Biochemist: How does the starting nanobody sit on its target, a LysR family transcriptional regulator from Mitsuaria sp. TWR114?

Target, possibly a single domain: MSLRHARVLLALRDTGNISAAADLLHVTQPAVSKTLAELEQGLGQTLFVRRGRNMQPTPLGRRLLVLAGKLDADLQRPPAMSPRWCAARPARCASVRPTQRSHACCPSRSPR

Starting nanobody: EVQLVESGGGLVQAGGSLRLSCVASGITISDRYMAWYRQPPGNERDWVATIYDTNILYADSVKGRFTVSRDNAKNTLYLQMNSLEPEDTATYYCWDRNNDIWGQGTLVTVSS

The two are predicted to dock like this:
Amino acid sequence: MSLRHARVLLALRDTGNISAAADLLHVTQPAVSKTLAELEQGLGQTLFVRRGRNMQPTPLGRRLLVLAGKLDADLQRPPAMSPRWCAARPARCASVRPTQRSHACCPSRSPR
Amino acid sequence: EVQLVESGGGLVQAGGSLRLSCVASGITISDRYMAWYRQPPGNERDWVATIYDTNILYADSVKGRFTVSRDNAKNTLYLQMNSLEPEDTATYYCWDRNNDIWGQGTLVTVSS
């Protein structure tokens, strides 16, 4: 499962439909539908089903969403062996008071 | 305008067979991600089977008993249901995933 596949799964979980997931990811609806179909074909089972107004994950879909969440979280984490964007020059951290830094290198919060 | 019309439902005794049809207009089903769903009385709509290109996926509860096929000349999706059980009693719907369009459904009642 690639990062592209993982992000489609997470977008579908969060939006519940192909059109909204495509908007969130800034891609076309056919691209989202094809990416989902590739995963389902490779696994031999459907990953989302239509329930009520929204698509909901199947039991296999929920298991893949756990893996997709881990993959996405790992790629958002700074590389432990190459922290160039945080190293001797903390990016936006250096331009703010130390007490406003909520984590080591990358501001994810404003004062608000 | 995209329309899906299901037919072929009826009353059948356990162990019997029925073939459902879903006639599509406004789209060409040959290259579409299409699905069959069913809604048992008083319950939510459940996934039954999916077809995309030449790949068909079945819910575990129907594997080996139900067969999906497609007649591109008639623009019709079929669900052959064999070895029917009372638990198969439901309104059956076809669904076009790309357009999020449902048919009106056809009722299948399986008596013991």
């Amino acid at each position: 499962m690639s990062l592209r596949h993982a992000r489609v799964l997470l977008a579908l979980r969060d939006t519940g439909n192909i059109s909204a997931a495509a908007d969130l990811l800034h891609v076309t609806q056919p691209a989202v539908s094809k990416t989902l179909a590739e995963l389902e074909q490779g696994l031999g089972q459907t990953l989302f089903v239509r329930r009520g107004r929204n698509m909901q994950p199947t039991p296999l879909g929920r298991r893949l969403l756990v893996l997709a969440g881990k993959l996405d979280a790992d790629l958002q984490r700074p590389p432990a062996m190459s922290p160039r964007w945080c190293a001797a020059r903390p990016a936006r951290c250096a331009s703010v008071r130390p007490t406003q830094r909520s984590h080591a290198c990358c501001p994810s919060r404003s004062p608000r | 305008e995209v329309q899906l019309v299901e037919s072929g439902g009826g009353l059948v005794q356990a162990g019997g067979s029925l073939r459902l049809s879903c006639v599509a207009s406004g789209i060409t089903i040959s290259d579409r991600y299409m699905a069959w769903y069913r809604q048992p009385p008083g319950n939510e709509r459940d996934w039954v089977a999916t077809i995309y290109d030449t790949n068909i996926l079945y819910a575990d509860s129907v594997k080996g008993r139900f067969t999906v096929s497609r007649d591109n000349a008639k623009n019709t999706l079929y669900l052959q249901m064999n070895s029917l059980e009372p638990e198969d009693t439901a309104t059956y719907y076809c669904w076009d995933r790309n357009n999020d369009i449902w048919g009106q459904g056809t009722l299948v009642t399986v008596s013991s």

Structural biologist: All structures and binding outcomes here are computed, not measured. Numbering runs sequentially along each chain. The binder's Tyr37, Trp95 and Trp102 surround target Arg50, which forms a salt bridge with binder Asp100. Binder Tyr33, Tyr52, Asn55, Leu57 and Arg97 line the target helix carrying Glu40.

Biochemist: What happens with binder tryptophan 95 to arginine and aspartate 100 to asparagine?

Structural biologist: Predicted binding is reduced, with no reliable pose. Both original residues met target Arg50, so losing a negative charge and adding a positive one probably repels it.

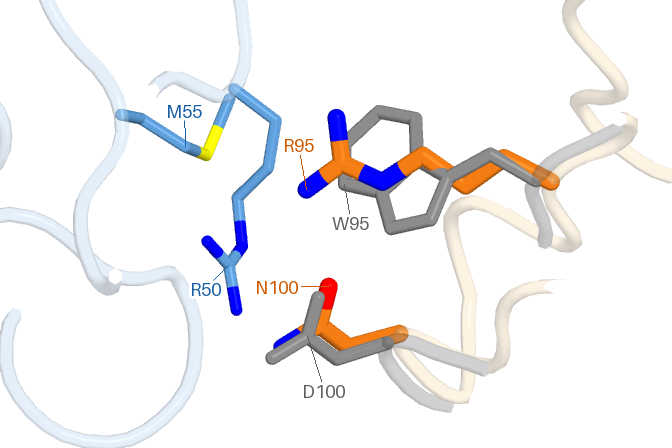
Binder Arg95 and Asn100 near target Arg50 and Met55, with old side chains gray, new ones orange and target residues blue. Here and below, any dashes link polar atoms that lie close in one sampled model; the text follows the consensus of the predictions, so the two can differ.

Biochemist: And tyrosine 33 to glutamine with leucine 57 to tyrosine?

Structural biologist: This mutant is less likely to bind, by the model. Tyr33 hydrogen-bonded to target Glu40, and Leu57 lay against target Glu40, Gly44 and Gln45. Where their replacements sit is uncertain.

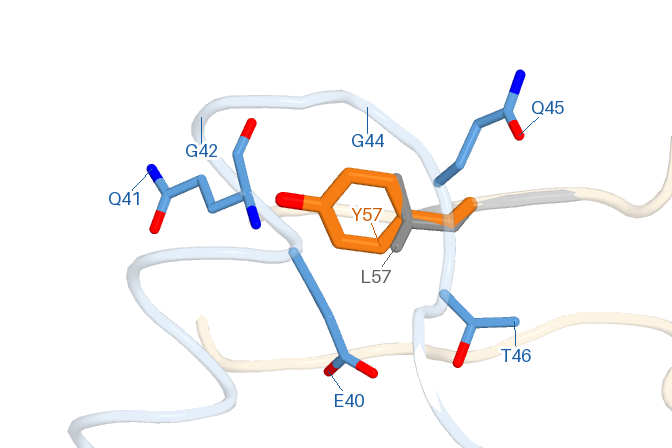
Leucine 57 to tyrosine, near target Glu40 and Gln45.

Biochemist: Tyrosine 33 to leucine, leucine 57 to valine and aspartate 100 to asparagine?

Structural biologist: Together they are predicted to be damaging. No clear pose emerges, but leucine cannot hydrogen-bond to target Glu40, and asparagine lacks the charge that paired with target Arg50.

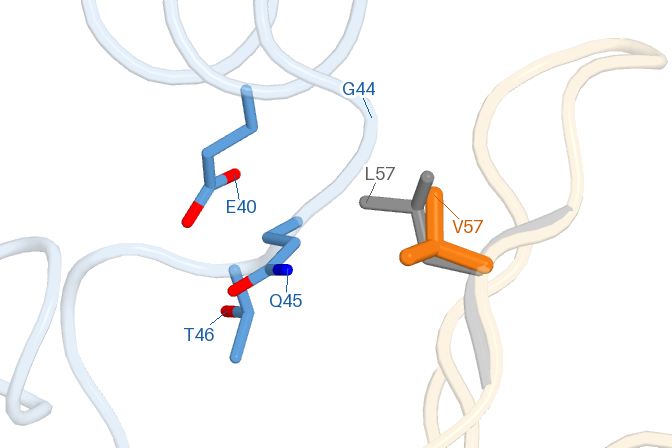
Leucine 57 to valine, near target Gly44 and Gln45.

Biochemist: What about tyrosine 33 to valine, asparagine 55 to aspartate and aspartate 100 to asparagine?

Structural biologist: Predicted binding falls, and the placement is unresolved. The original side chains made polar contacts with target Glu40, Gln41 and Arg50 respectively, so any of them could matter.

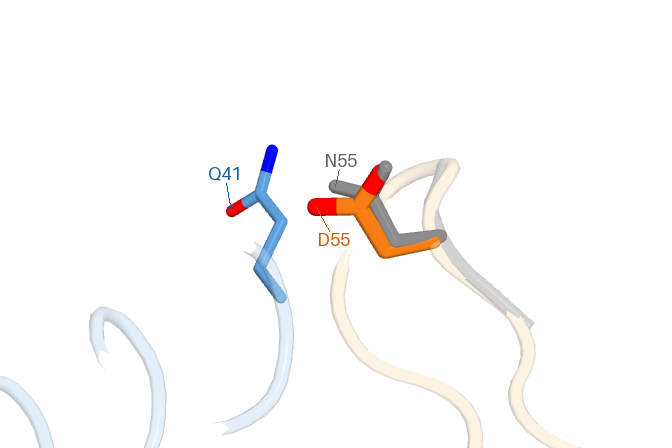
Asparagine 55 to aspartate, near target Gln41.

Biochemist: Tyrosine 33 to glycine, asparagine 55 to serine and tryptophan 95 to asparagine?

Structural biologist: The model finds binding less likely and offers no dependable pose. Removing the rings that rested on target Ala37 and Arg50 plausibly costs packing.

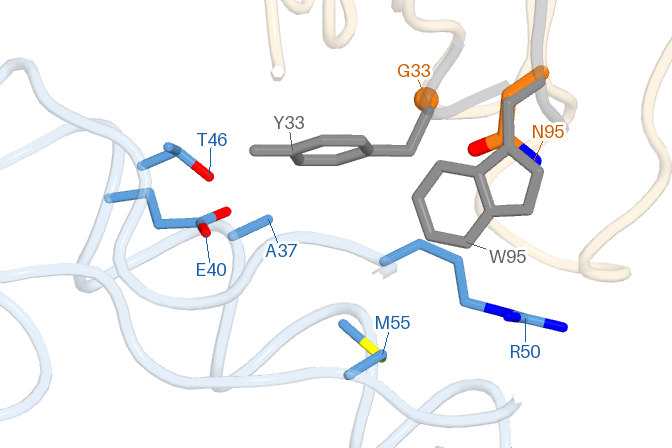
Binder Gly33 and Asn95 near target Ala37, Glu40 and Arg50.

Biochemist: How about asparagine 55 to glutamine with leucine 57 to tyrosine?

Structural biologist: Predicted binding is reduced. Larger side chains may fit poorly where the originals met target Gln41 and the adjoining loop, though the pose is too uncertain to tell.

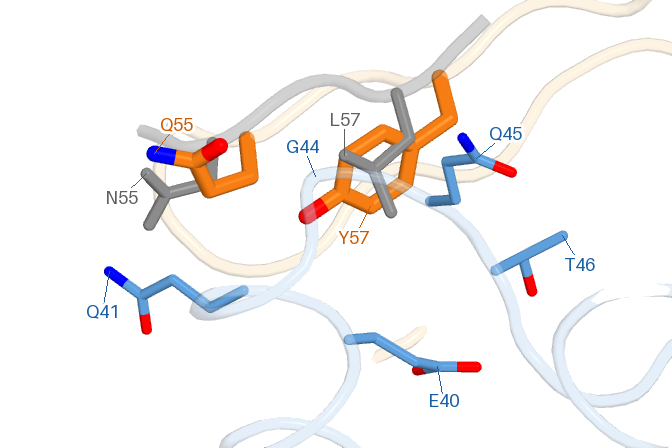
Binder Gln55 and Tyr57 near target Gln41 and Gly44.

Biochemist: Tyrosine 33 to aspartate, tyrosine 52 to threonine and arginine 97 to asparagine?

Structural biologist: That set is predicted to be damaging, with no settled pose. It removes two rings from target Ala37 and a salt bridge from target Glu40, which Asp33 might also repel.

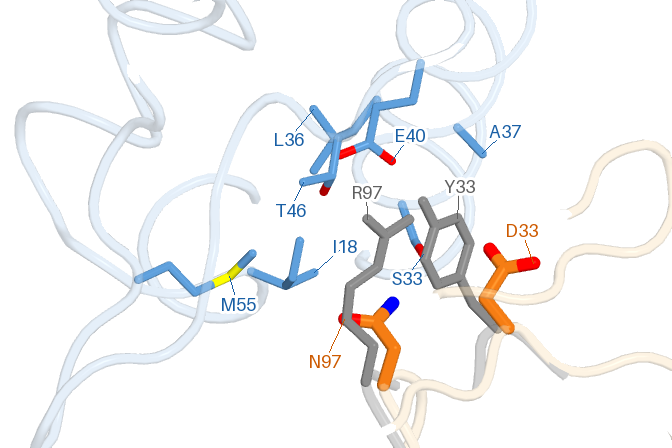
Binder Asp33 and Asn97 near target Ser33 and Glu40.

Biochemist: And tyrosine 33 to glycine with aspartate 100 to arginine?

Structural biologist: Binding is less likely, by the model, which cannot place this mutant reliably. Glycine forfeits the hydrogen bond to target Glu40, and target Arg50's partner becomes a like charge.

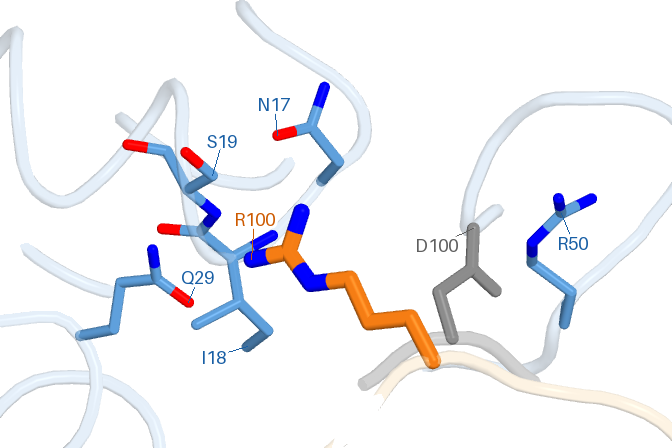
Aspartate 100 to arginine, near target Ile18 and Arg50.

Biochemist: What about arginine 32 to aspartate and arginine 97 to glutamine?

Structural biologist: Predicted binding is greatly improved, making this the best design so far. Gln97 gives up the salt bridge to target Glu40 but still hydrogen-bonds to target Ser33 and now touches target Ile18. Binder Tyr33 gains target Leu36, while binder Asn55 loses its hydrogen bond. Position 32 has no lasting contact either way. Removing Arg97's bulk may let Tyr33 settle, but neither mutation is isolated.

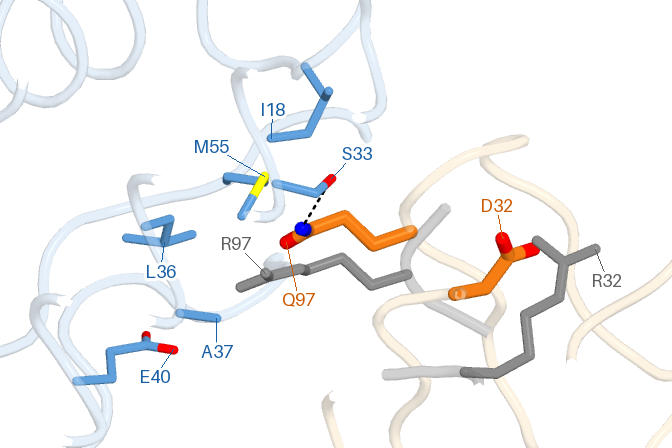
Binder Asp32 and Gln97, with target Ile18, Ser33 and Glu40.

Biochemist: From there, asparagine 55 to glycine, glutamine 97 to glycine and asparagine 98 to serine?

Structural biologist: The model makes this mutant far more likely to bind, and all three mutations are kept. The new residues only graze the target. However, binder Tyr33 trades target Ala37 for Ile18 and Ser33, and binder Tyr52 gains a hydrogen bond to target Glu40. Smaller neighbors may let the tyrosines fit better, outweighing two lost framework links to target Arg51.

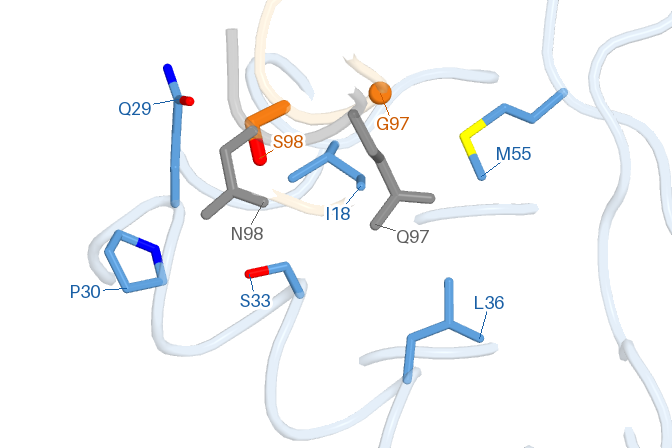
Binder Gly97 and Ser98 near target Ile18, Gln29 and Ser33.

Biochemist: Then tyrosine 52 to aspartate and glycine 55 to glutamate?

Structural biologist: Predicted binding drops sharply, leaving no trustworthy pose. Tyr52 covered target Ala37, Glu40 and Gln41. Its ring is gone, and two new acids near Glu40 probably add repulsion.

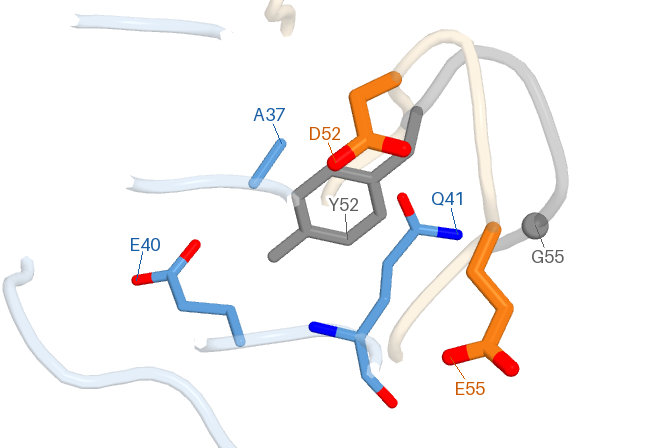
Binder Asp52 and Glu55 near target Glu40 and Gln41.

Biochemist: Threonine 50 to glycine, tyrosine 52 to arginine and threonine 54 to phenylalanine?

Structural biologist: These are predicted to be severely damaging. Thr50 only brushed target Thr46, but Tyr52's ring and Thr54's hydrogen bond to target Gln41 go too. Any new contacts are unclear.

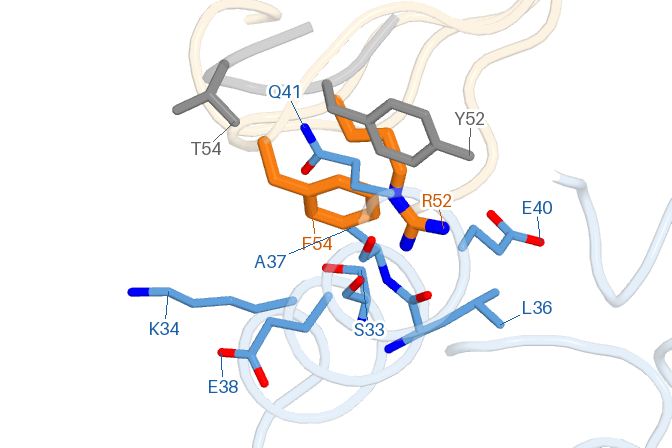
Binder Arg52 and Phe54 near target Ala37, Glu40 and Gln41.

Biochemist: And tyrosine 52 to arginine, glycine 55 to arginine and glycine 97 to histidine?

Structural biologist: By the model, binding is far less likely, with no convincing pose. Positive charge apparently cannot replace Tyr52's fit against target Glu40 in this combination, and enlarging both glycines may add crowding.

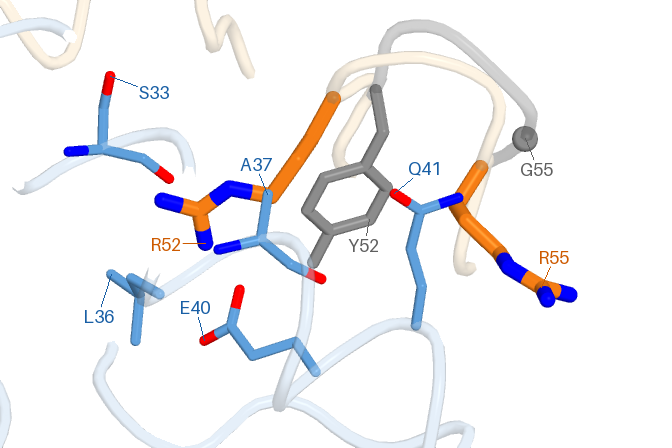
Binder Arg52 and Arg55 near target Glu40 and Gln41.

Biochemist: What about leucine 57 to tyrosine and serine 98 to aspartate?

Structural biologist: Predicted binding is reduced. Asp98 gains a hydrogen bond to target Ser33, but Tyr57 leaves the target loop at Gly44 and Gln45, and binder Tyr52 loses its hydrogen bond to target Glu40. Leucine's shape may suit that corner better.

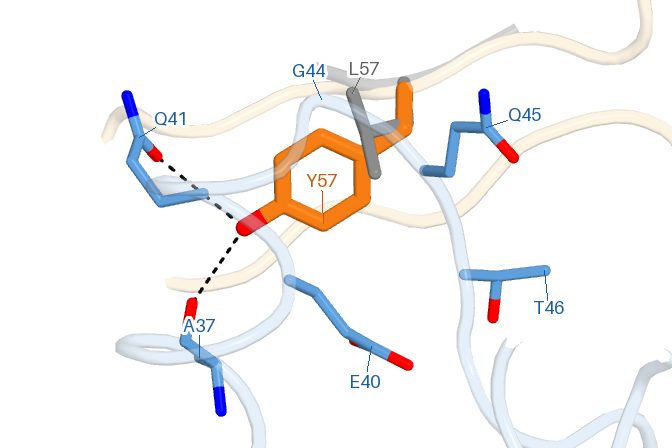
Leucine 57 to tyrosine, near target Glu40, Gln41 and Gly44.

Biochemist: Aspartate 32 to asparagine and serine 98 to asparagine?

Structural biologist: The pair is predicted to be advantageous and gives the best design so far. The restored Asn98 hydrogen-bonds to target Ser33, perhaps through its longer reach. Binder Tyr33 shifts its packing from target Ser33 to Glu40, and binder Asp53 gains a salt bridge to target Lys34. Asn32 makes no steady contact, though an indirect contribution is possible.

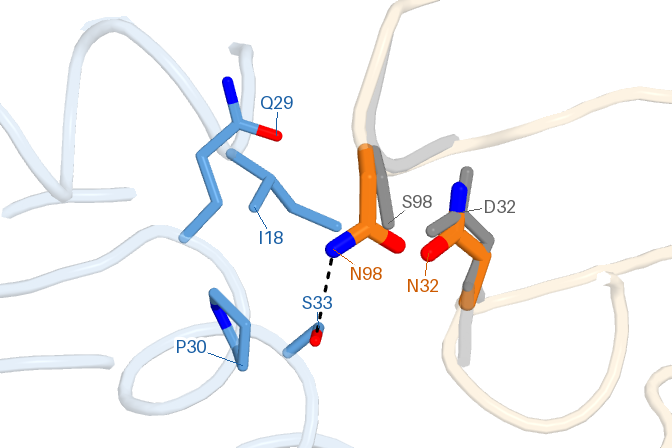
Binder Asn32 and Asn98, with target Gln29 and Ser33.

Biochemist: On that design, tyrosine 33 to leucine and asparagine 98 to valine?

Structural biologist: Binding becomes less likely in the model. Leu33 merely skims target Ile18, where tyrosine also held Leu36 and Glu40. Val98 swaps the hydrogen bond for packing against target Gln29, and the salt bridge to target Lys34 disappears.

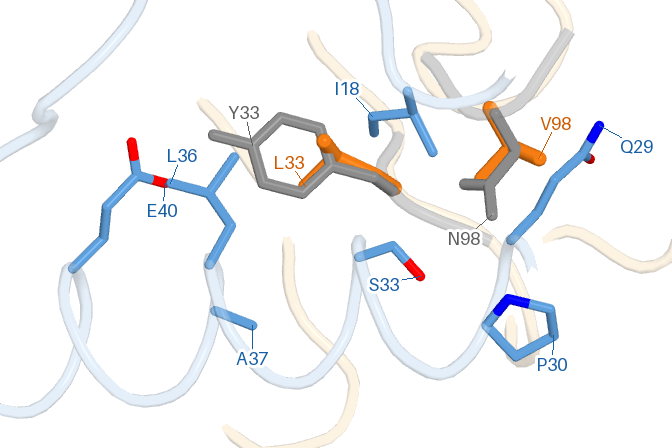
Binder Leu33 and Val98 near target Ile18, Gln29 and Glu40.

Biochemist: Tyrosine 33 to asparagine with leucine 57 to glycine?

Structural biologist: Predicted binding is greatly reduced, and the pose is undetermined. Both original side chains pressed against target Glu40, so shrinking them probably strips away central packing.

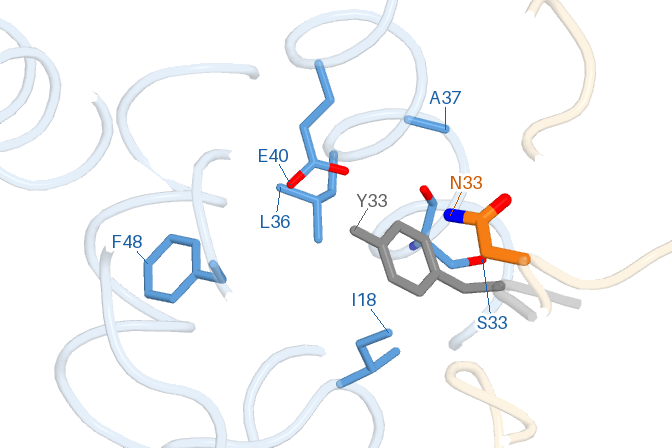
Tyrosine 33 to asparagine, near target Ile18, Leu36 and Glu40.

Biochemist: How about leucine 57 to histidine and aspartate 100 to tryptophan?

Structural biologist: They are predicted to be highly damaging. His57 keeps leucine's partners, while Trp100 exchanges the salt bridge for packing around target Arg50. The binder shifts, perhaps to accommodate that bulk, and its Tyr52 loses target Glu40 and Gln41.

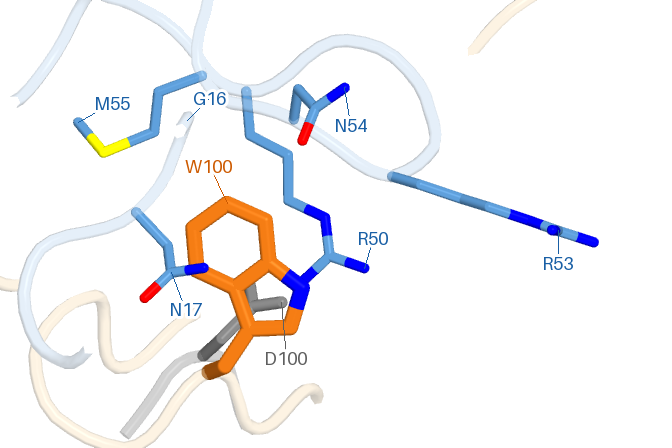
Aspartate 100 to tryptophan, near target Asn17, Arg50 and Met55.

Biochemist: And threonine 54 to aspartate with glycine 55 to asparagine?

Structural biologist: Predicted binding is essentially unchanged, so neither mutation is kept. Asn55 takes over the hydrogen bond to target Gln41 from position 54. Binder Tyr52 moves from target Glu40 and Gln41 to Ser33 and Lys34, suggesting that its hydrogen bond can be compensated for.

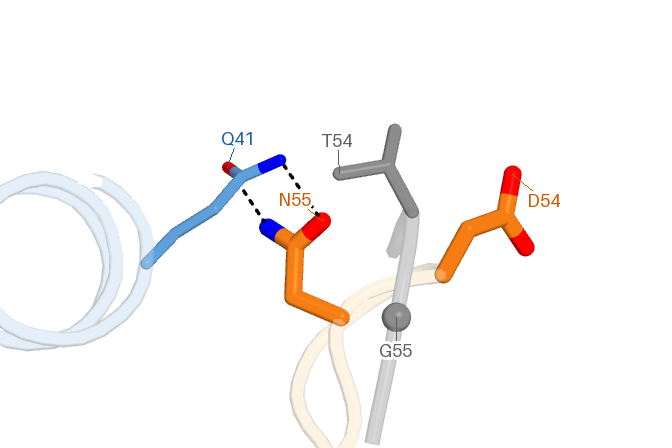
Binder Asp54 and Asn55, with target Gln41.

Biochemist: Which design is best overall?

Structural biologist: The one carrying arginine 32 to asparagine, asparagine 55 to glycine and arginine 97 to glycine. Its predicted binding is far better than the starting design's, and its interface is modelled with confidence.

Its sequence: EVQLVESGGGLVQAGGSLRLSCVASGITISDNYMAWYRQPPGNERDWVATIYDTGILYADSVKGRFTVSRDNAKNTLYLQMNSLEPEDTATYYCWDGNNDIWGQGTLVTVSS

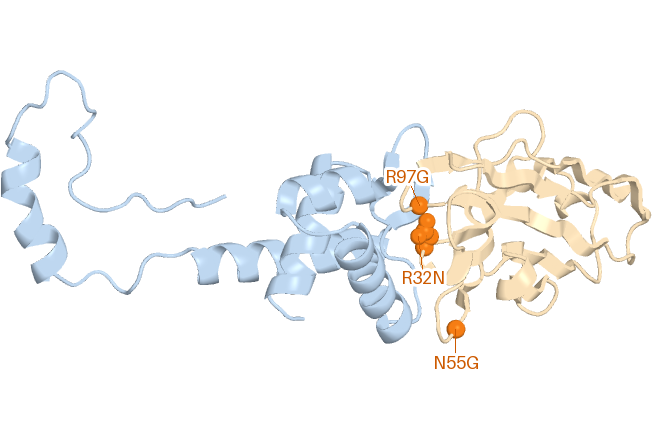
The final complex, with the target pale blue, the binder pale orange and side chains that differ from the start as orange spheres.

Biochemist: So what does this target want from a binder?

Structural biologist: The predictions favor two anchoring patches. Around target Arg50, they favor aromatic binder residues, Tyr37, Trp95 and Trp102, plus a negative charge at Asp100, with Trp47 covering nearby target Thr46 and Val49. Around target Glu40, they favor binder tyrosines at 33 and 52, offering both rings and hydroxyls, and a leucine at 57. Polar binder residues Asp53, Thr54 and Asn98 pair with target Lys34, Gln41 and Ser33 respectively.

Small residues appear to suit binder position 97, while 55 accepts glycine or, alongside Asp54, asparagine. The predictions disfavor replacing either tyrosine, resizing Leu57 or removing Asp100's charge. Since every mutant combines mutations, these preferences for individual positions remain inferences.